The target is mannose-6-phosphate isomerase (cupin superfamily) from Burkholderiaceae, possibly a single domain of it.

Target sequence: MEALPITGNAEVVHDSNVEVVSFEGETLAMIIRDSFSRSGVSFFTPKEFPQQLAYMEHPAGKVIDAHLHCKLVRQIEWTQEVLFVKRGRVLVKFYTPDKDYLSSRVLYAGDVILLASGGHGFEMLEDASFFEVKQGPYMGEQEKLRFASAHLSRCSEASNGPGVELEVKDGAR

Starting minibinder: LRDLVERLVRRLRARRDAMSREAIRFLRRAYRDAGDLPAFAVVDTFTAADPRTGRLRRYVAIVEYSGNRLRLRVWPQ

Computed backbone of the complex, before any changes:
Amino acid sequence: MEALPITGNAEVVHDSNVEVVSFEGETLAMIIRDSFSRSGVSFFTPKEFPQQLAYMEHPAGKVIDAHLHCKLVRQIEWTQEVLFVKRGRVLVKFYTPDKDYLSSRVLYAGDVILLASGGHGFEMLEDASFFEVKQGPYMGEQEKLRFASAHLSRCSEASNGPGVELEVKDGAR
Amino acid sequence: LRDLVERLVRRLRARRDAMSREAIRFLRRAYRDAGDLPAFAVVDTFTAADPRTGRLRRYVAIVEYSGNRLRLRVWPQ
């Protein structure tokens, strides 16, 4: 368990510009908040990740020399992807490789998330749009293993002890 | 919104445990910060004694308001 730069609770980062979701030493996701800003180049990902994510902030007049990327053969076994939230609010749910619910985060417009490993699902909390960049080539449905939300609820009760879920509605129930 | 918040607070108070007390604090803060928004979702985490074991544990709390529905979900992390 590794704390991000934080100002609040010992194990928790709220309002952090960089939020990492981990399980048993593995990175499941990284969230770069819209408010993140740092001069120069900030690399967020380990070199071995098949999807690299970095932030660059340069003053006017900065020149990046022209260059080409050489053709290289790479062996890649895992799909990673990056989402750029353009509008709206998206609840992202994270799951361990064993499909147990782990944690959730809300993504807002301008946030960027790298989905590195484990399972994840999304719930749109309002109309939302986002760009996706992901490891190619595109492999269709064979690339995914889907599982039910109801399964998560039962596993959460068994694995992590009880939580609470309460809902109230106007004029009903 | 205020009525829905108070209904959830009443249900959390009935549980009489540290986790639920922290959830009430979270819910009230989210309500104060929401202002007049027609919909919102807020996530936070906190540490509290596990209601079953008494040991300190971390929790994720999420409150959502949409369509005249208010939902609070709290899970151990």

All structures and binding changes here are computed predictions, not experimental observations.

## Design 1: positions 52 and 77

Leucine in place of the binder's Arg52 and alanine in place of its Gln77: probably a worse binder than the start, by prediction. Both edits remove polar side chains from loops. Neither the starting design nor this one can be placed reliably on the target, so contacts cannot explain the drop. The start remains the running best.

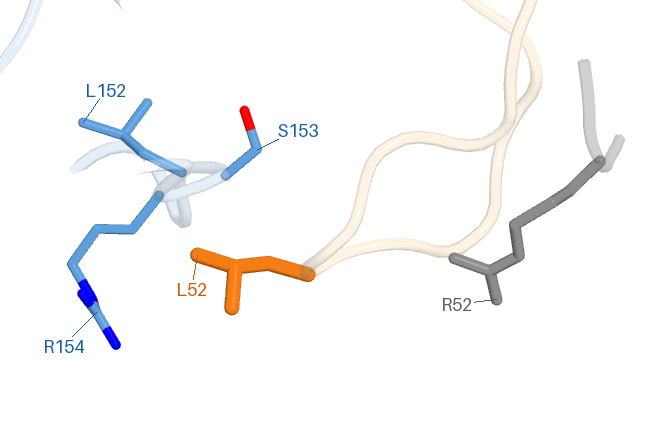
Leucine in place of Arg52, with target Leu152, Ser153 and Arg154; in close-ups, old side chains are gray, new ones orange and target residues blue. Dashes in these pictures mark polar contacts in a single prediction; only those that persist from model to model count as bonds in the text.

## Design 2: positions 58 and 68

The prediction is that tyrosine in place of Arg58, with lysine in place of Asn68, weakens binding. The binder loses a positive charge on its second strand and gains one in a loop. Its placement stays uncertain, leaving no contacts to interpret, and both edits are dropped.

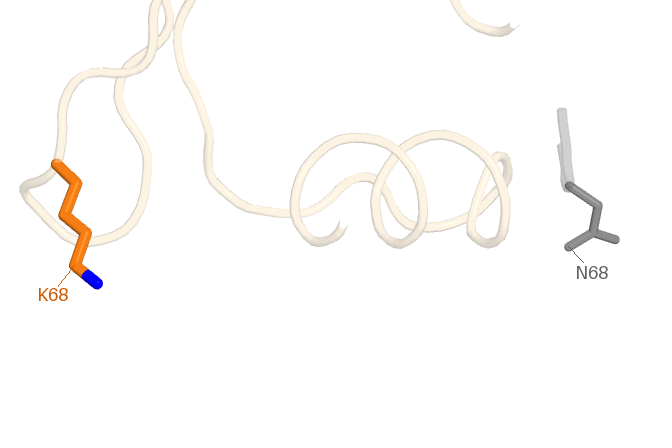
Lysine in place of Asn68, with no target residue near enough to draw.

## Design 3: positions 7 and 75

Once tyrosine is put in place of both Arg7 and Trp75, the binder is expected to grip the target more loosely than the running best does. Its first helix trades a charge for a ring, and its third strand gets a smaller aromatic. Again there is no dependable pose to explain the result, and the start stands.

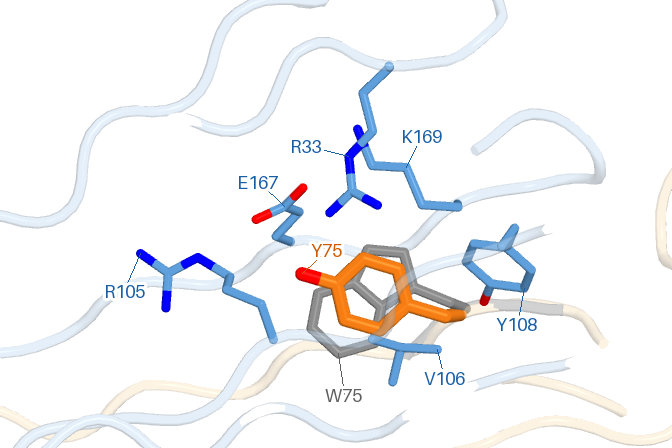
Tyrosine in place of Trp75, with target residues including Arg105, Val106 and Tyr108.

## Design 4: positions 43 and 74

The binder bearing aspartate in place of Val43 and leucine in place of Val74 is predicted to engage the target far more tightly than the running best does. A well-defined pose now appears. Asp43, on the binder's first strand, forms a salt bridge with target Arg89, hydrogen-bonds to target Tyr108 and rests against that ring and Val106. Leu74, on the third strand, makes a backbone hydrogen bond with target Val164.

A carboxylate suits a site offering a positive charge and a hydroxyl, neither of which valine's side chain can satisfy. Leucine's contribution is less clear, since valine has the same backbone groups. The edits share the credit, and this design becomes the running best.

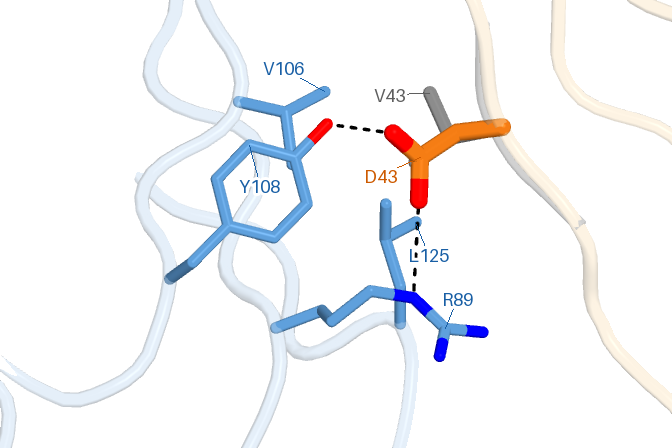
Aspartate in place of Val43, with target Arg89, Val106, Tyr108 and Leu125.

## Design 5: positions 41 and 43

Glycine in place of Ala41 and leucine in place of Asp43: a far worse binder, as modelled. In the running best, these first-strand residues both hold target Arg89, Ala41 through its backbone and Asp43 through its charge. Now the binder sits differently, with Gly41 only grazing the target and Leu43 over by target Ser153, Arg154 and Cys155. Binder Ile62 also leaves target Leu91 and Leu125.

Leucine cannot form the salt bridge and glycine tends to loosen strands, so either could be responsible. Neither is kept.

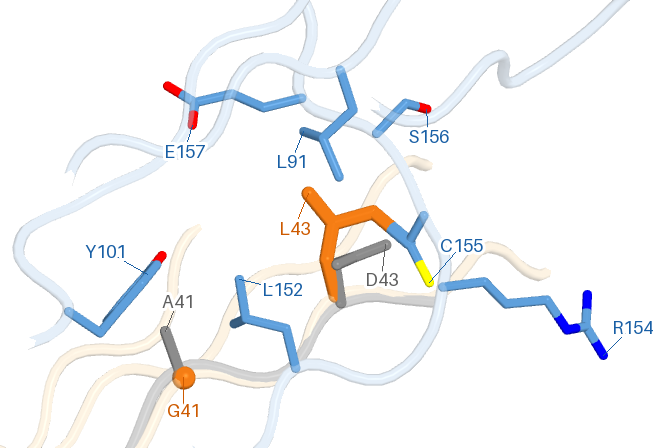
Leucine in place of Asp43 and glycine in place of Ala41, with target residues including Tyr101, Leu152, Arg154 and Cys155.

## Design 6: positions 15 and 71

The forecast is that glutamine in place of Arg15, with lysine in place of Arg71, greatly weakens binding. Arg15 reaches from the binder's first helix to target Val164. Arg71, on the third strand, lies against target Glu165 and Glu167 and pairs its charge with Glu165.

The edited binder has no reliable placement. Lysine keeps the charge but lacks arginine's broad hydrogen-bonding head, while glutamine has less reach; either might matter. Both arginines stay.

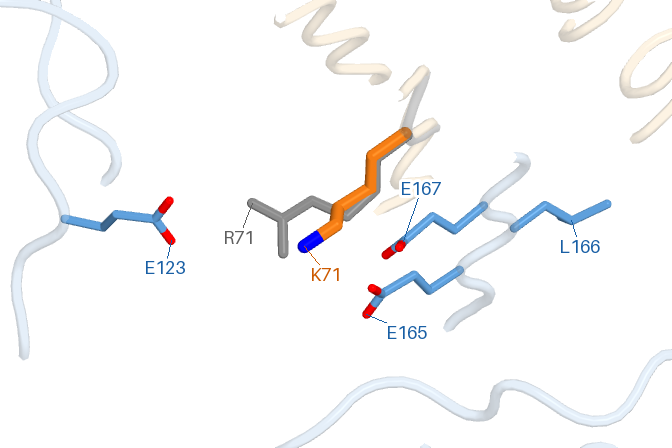
Lysine in place of Arg71, with target Glu123, Glu165, Leu166 and Glu167.

## Design 7: positions 8 and 76

With glutamate in place of Leu8 and serine in place of Pro76, the binder is expected to grip far more loosely than the running best does. Leu8, in the first helix, covers target Leu166 and Val168. Pro76, ending the third strand, nestles against target Tyr101, Pro162 and Gly163, and its backbone bonds to target Tyr101 and Ser104.

The pose becomes uncertain. A charge facing nonpolar side chains is a plausible cause, as is losing proline's rigid ring. The edits are discarded.

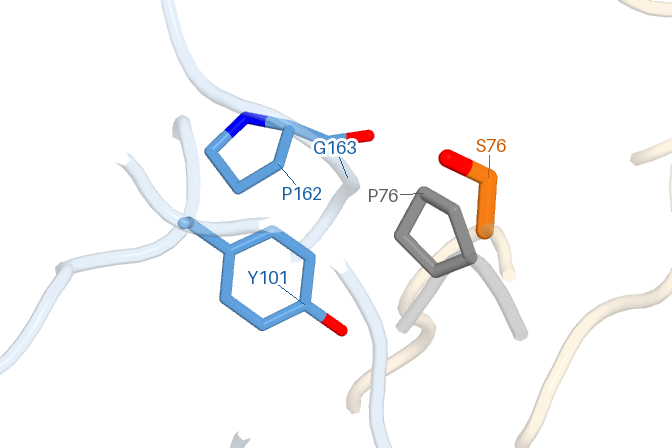
Serine in place of Pro76, with target Tyr101, Pro162 and Gly163.

## Design 8: positions 11 and 68

The binder bearing valine in place of Arg11 and arginine in place of Asn68 is computed to engage the target much less tightly than the running best does. Helix residue Arg11 lies over target Leu166 and hydrogen-bonds to the backbone of target Glu167. Loop residue Asn68 shares a backbone bond with target Asp170.

No trustworthy pose remains. Valine's short side chain cannot donate a hydrogen bond, and any attraction between Arg68 and target Asp170 apparently fails to rescue the design. Neither edit is retained.

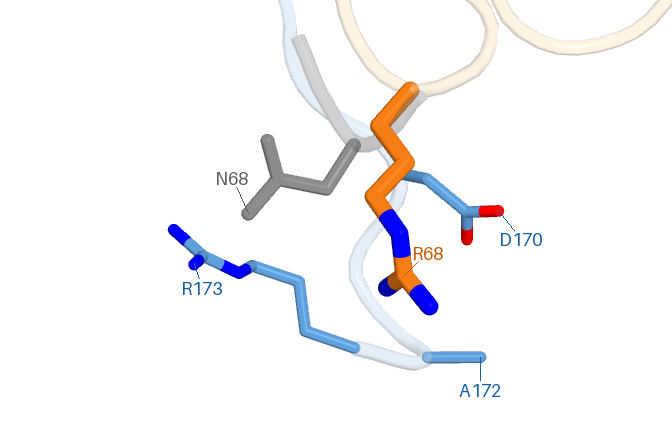
Arginine in place of Asn68, with target Asp170, Ala172 and Arg173.

## Design 9: positions 4 and 77

Methionine in place of Leu4 and proline in place of Gln77: predicted to be a much worse binder. Leu4, early in the first helix, contacts target Val168, Lys169 and Asp170. The binder's last residue, Gln77, rests on target Arg105 and bonds to it through the backbone.

The new design cannot be positioned with confidence. Methionine is more flexible than leucine, and proline constrains the backbone and removes its amide hydrogen, but their effects cannot be separated. The running best is unchanged.

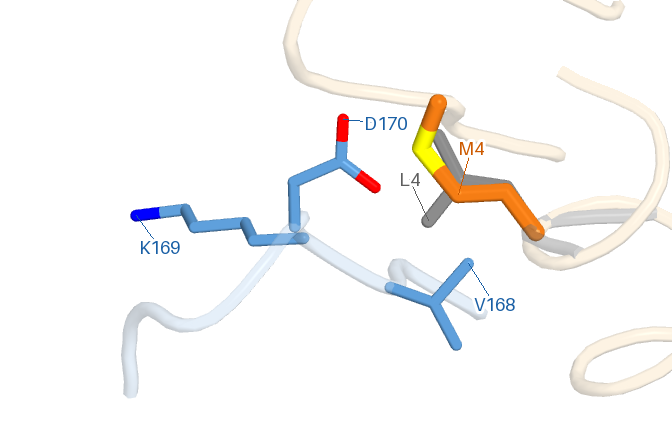
Methionine in place of Leu4, with target Val168, Lys169 and Asp170.

## Design 10: positions 7 and 75

The expectation is that aspartate in place of Arg7, with lysine in place of Trp75, sharply weakens binding. Binder Arg7 leans on target Val168 and hydrogen-bonds to the backbone of Lys169. Binder Trp75 sits among target Leu91, Lys93, Tyr101, Ala150 and Leu152.

The defined pose is lost. Lysine would offer this largely nonpolar patch less surface and bring a like charge near target Lys93, while aspartate lacks arginine's length and hydrogen-bond donors. Both edits are set aside.

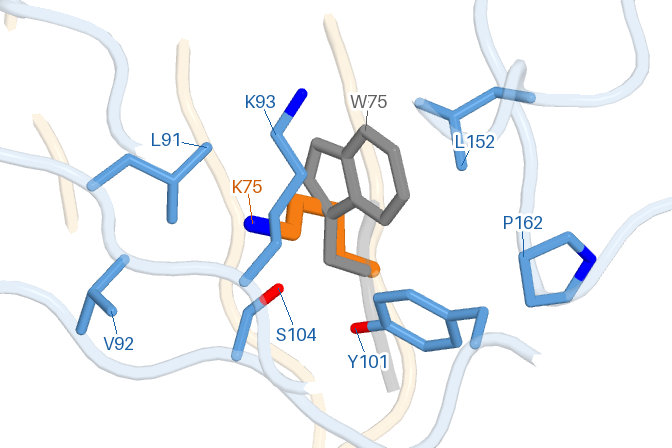
Lysine in place of Trp75, with target residues including Leu91, Lys93, Tyr101 and Leu152.

## Design 11: positions 11 and 60

Once histidine is in place of Arg11 and phenylalanine in place of Val60, the binder's modelled grip is far looser than that of the running best. His11 only brushes target Leu166 and Val168, without arginine's bond to the target backbone. On the second strand, Val60 sits lightly by target Leu91 and Ser104 to Val106, whereas Phe60 meets target Tyr101 in a rearranged complex.

Binder Trp75 gains target Cys155, but Ala41 and Asp43 both lose target Arg89. The bulky ring may displace the binder, or the shorter histidine may release it. Neither is carried forward.

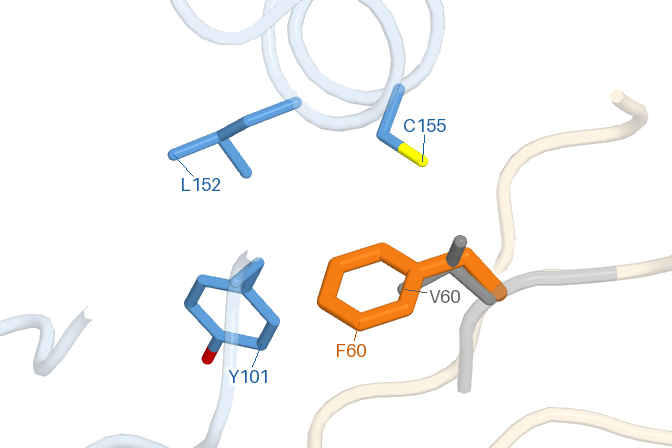
Phenylalanine in place of Val60, with target Tyr101, Leu152 and Cys155.

## Design 12: positions 11 and 62

The binder bearing glutamine in place of Arg11 and valine in place of Ile62 is predicted to engage the target far less tightly than the running best does. Gln11 merely skims target Leu166 and Val168. On the second strand, Ile62 reaches target Leu91 and Leu125, but the smaller Val62 keeps no lasting contact.

The binder moves and again lets go of target Arg89. Valine, histidine and glutamine at position 11 have all accompanied large predicted losses, suggesting that arginine's reach matters, though none is tested alone. Arg11 and Ile62 stay.

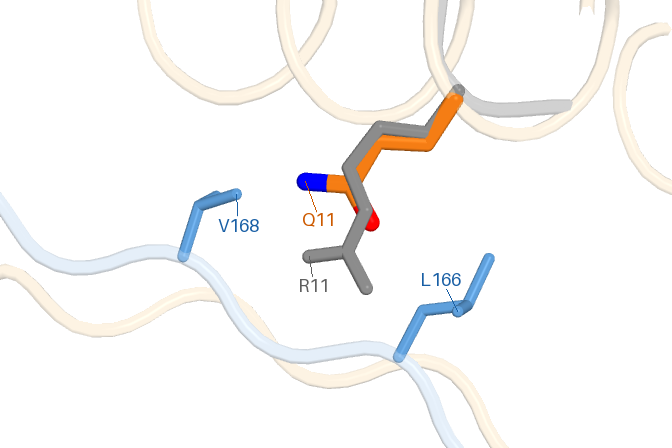
Glutamine in place of Arg11, with target Leu166 and Val168.

## Design 13: positions 41 and 67

Valine in place of Ala41 and arginine in place of Gly67: probably a worse binder, according to the prediction. Val41 touches target Val106 and lacks alanine's backbone bond to target Arg89. Gly67, in a binder loop, hardly meets target Asp170, while Arg67 forms a salt bridge with target Glu126 and approaches the like-charged Arg89.

In this altered arrangement, binder Asp43 trades target Arg89, Val106 and Tyr108 for Tyr101, Ser103 and Ser104. The new contacts seem not to repay those lost, and the pair is not adopted.

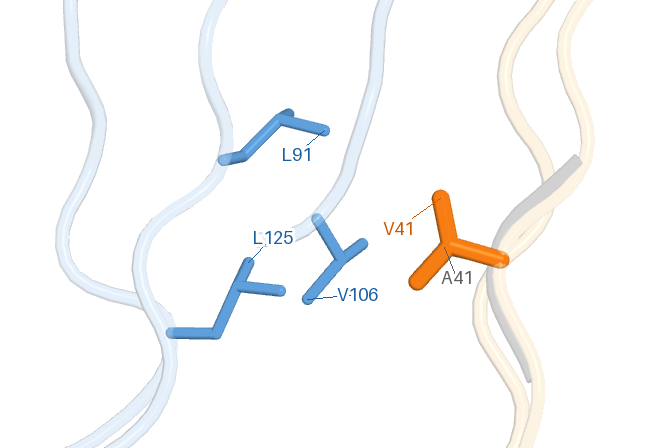
Valine in place of Ala41, with target Leu91, Val106 and Leu125.

## Design 14: positions 74 and 76

The prediction is that valine in place of both Leu74 and Pro76 greatly weakens binding. In the running best, binder Leu74 pairs with the backbone of target Val164, and Pro76 fits against target Tyr101, Pro162 and Gly163. The edited binder has no dependable pose.

Position 74 is back to its starting residue while Asp43 remains, hinting that leucine matters. However, the loss of Pro76, shared with design 7, could equally explain the result. Both residues are preserved.

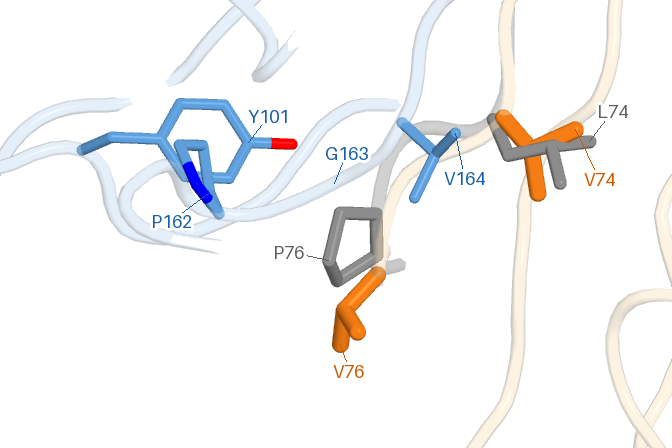
Valine in place of Pro76 and Leu74, with target Tyr101, Pro162, Gly163 and Val164.

## Design 15: positions 52 and 68

With glutamine in place of Arg52 and lysine in place of Asn68, the binder is expected to hold the target much more loosely than the running best does. Of these loop residues, Arg52 touches target Ser159, whereas Gln52 only grazes target Pro162. Lys68 retains the backbone bond to target Asp170.

Nevertheless, the binder is displaced: its Leu4 loses target Asp170, Asp43 loses Arg89, and Ile62 loses Leu91. The local changes do not explain so large an effect. Both edits are dropped.

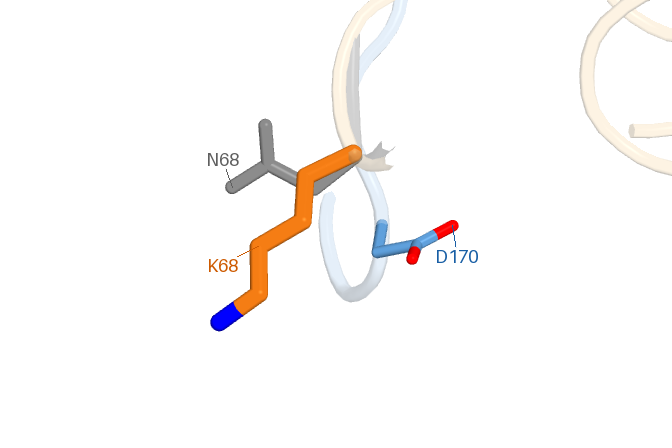
Lysine in place of Asn68, with target Asp170.

## Design 16: positions 41 and 52

The binder bearing valine in place of Ala41 and leucine in place of Arg52 is predicted to engage the target more tightly than the running best does. Val41 keeps the backbone bond to target Arg89. Leu52 gives up arginine's contact with target Ser159 and finds no consistent partner.

The contacts do not explain the gain. Valine's preference for strands may steady the binder, but neither edit is isolated. Each has appeared in a less favorable design, Leu52 in design 1 and Val41 in design 13, so context seems to matter. This design becomes the running best.

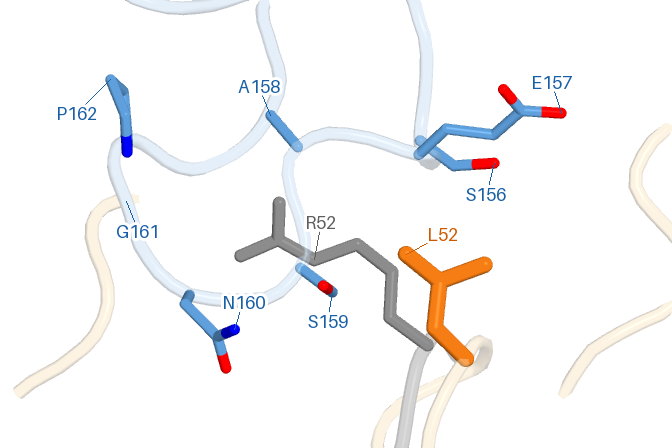
Leucine in place of Arg52, with the target stretch from Ser156 to Pro162.

## Design 17: positions 71 and 74

Histidine in place of Arg71 and isoleucine in place of Leu74: computed to be a far worse binder. The running best has Arg71 salt-bridged to target Glu165 and Leu74 bonded to the backbone of target Val164. After these third-strand edits, the placement is unreliable.

Histidine is shorter and mostly uncharged, a poor substitute beside glutamates. Isoleucine, like valine, branches next to the backbone, which position 74 may not tolerate. Either explanation fits, and neither edit is kept.

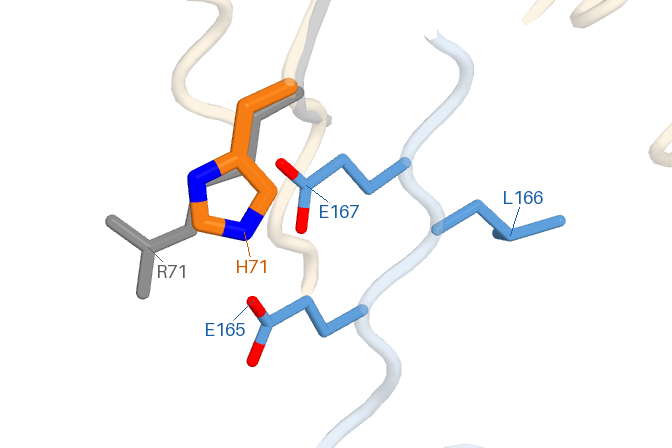
Histidine in place of Arg71, with target Glu165, Leu166 and Glu167.

## The best design and what the target wants

Design 16 is best overall, with a confidently modelled interface and far stronger predicted binding than the start. It carries Val41, Asp43, Leu52 and Leu74.

Final sequence: LRDLVERLVRRLRARRDAMSREAIRFLRRAYRDAGDLPAFVVDDTFTAADPLTGRLRRYVAIVEYSGNRLRLRLWPQ

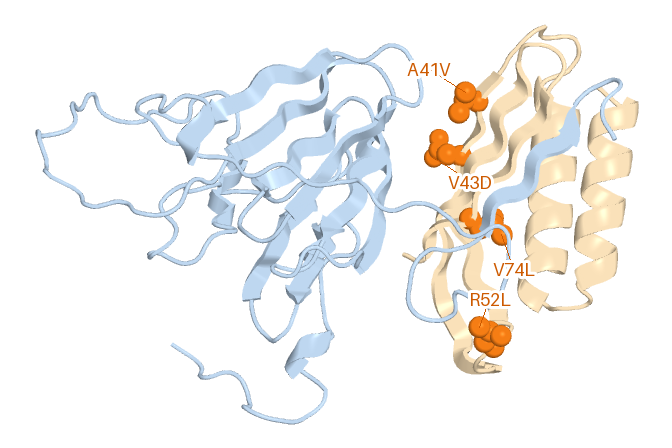
The final complex, with the target pale blue, the binder pale orange and side chains that differ from the start as orange spheres.

The predictions favor a binder that pairs a strand with the target's own. Binder Asn68, Leu70, Leu72 and Leu74 make backbone bonds to target Asp170, Val168, Leu166 and Val164, respectively. The target's nonpolar side chains along that strand are covered by binder Leu4, Leu8, Leu12 and Met19, together with the long arms of Arg7, Arg11 and Arg15.

Complementary charges flank this pairing: binder Arg69, Arg71 and Arg73 meet target Glu167, Glu165 and Glu123, and binder Asp43 meets target Arg89 and Tyr108. The predictions also favor a large aromatic at binder position 75, proline at 76 beside target Tyr101, and isoleucine at 62 against target Leu91 and Leu125. Val41 and Leu52 are supported only as a pair.

The computed results argue against shortening the interface arginines, putting charges at binder positions 8 or 75, adding bulk at 60, placing lysine or arginine at 68, or using valine or isoleucine at 74. Because every edit comes with a partner, these remain inferences. Every design that stays on the target but loses the salt bridge between binder Asp43 and target Arg89 is predicted to bind more weakly, whatever contacts it gains elsewhere.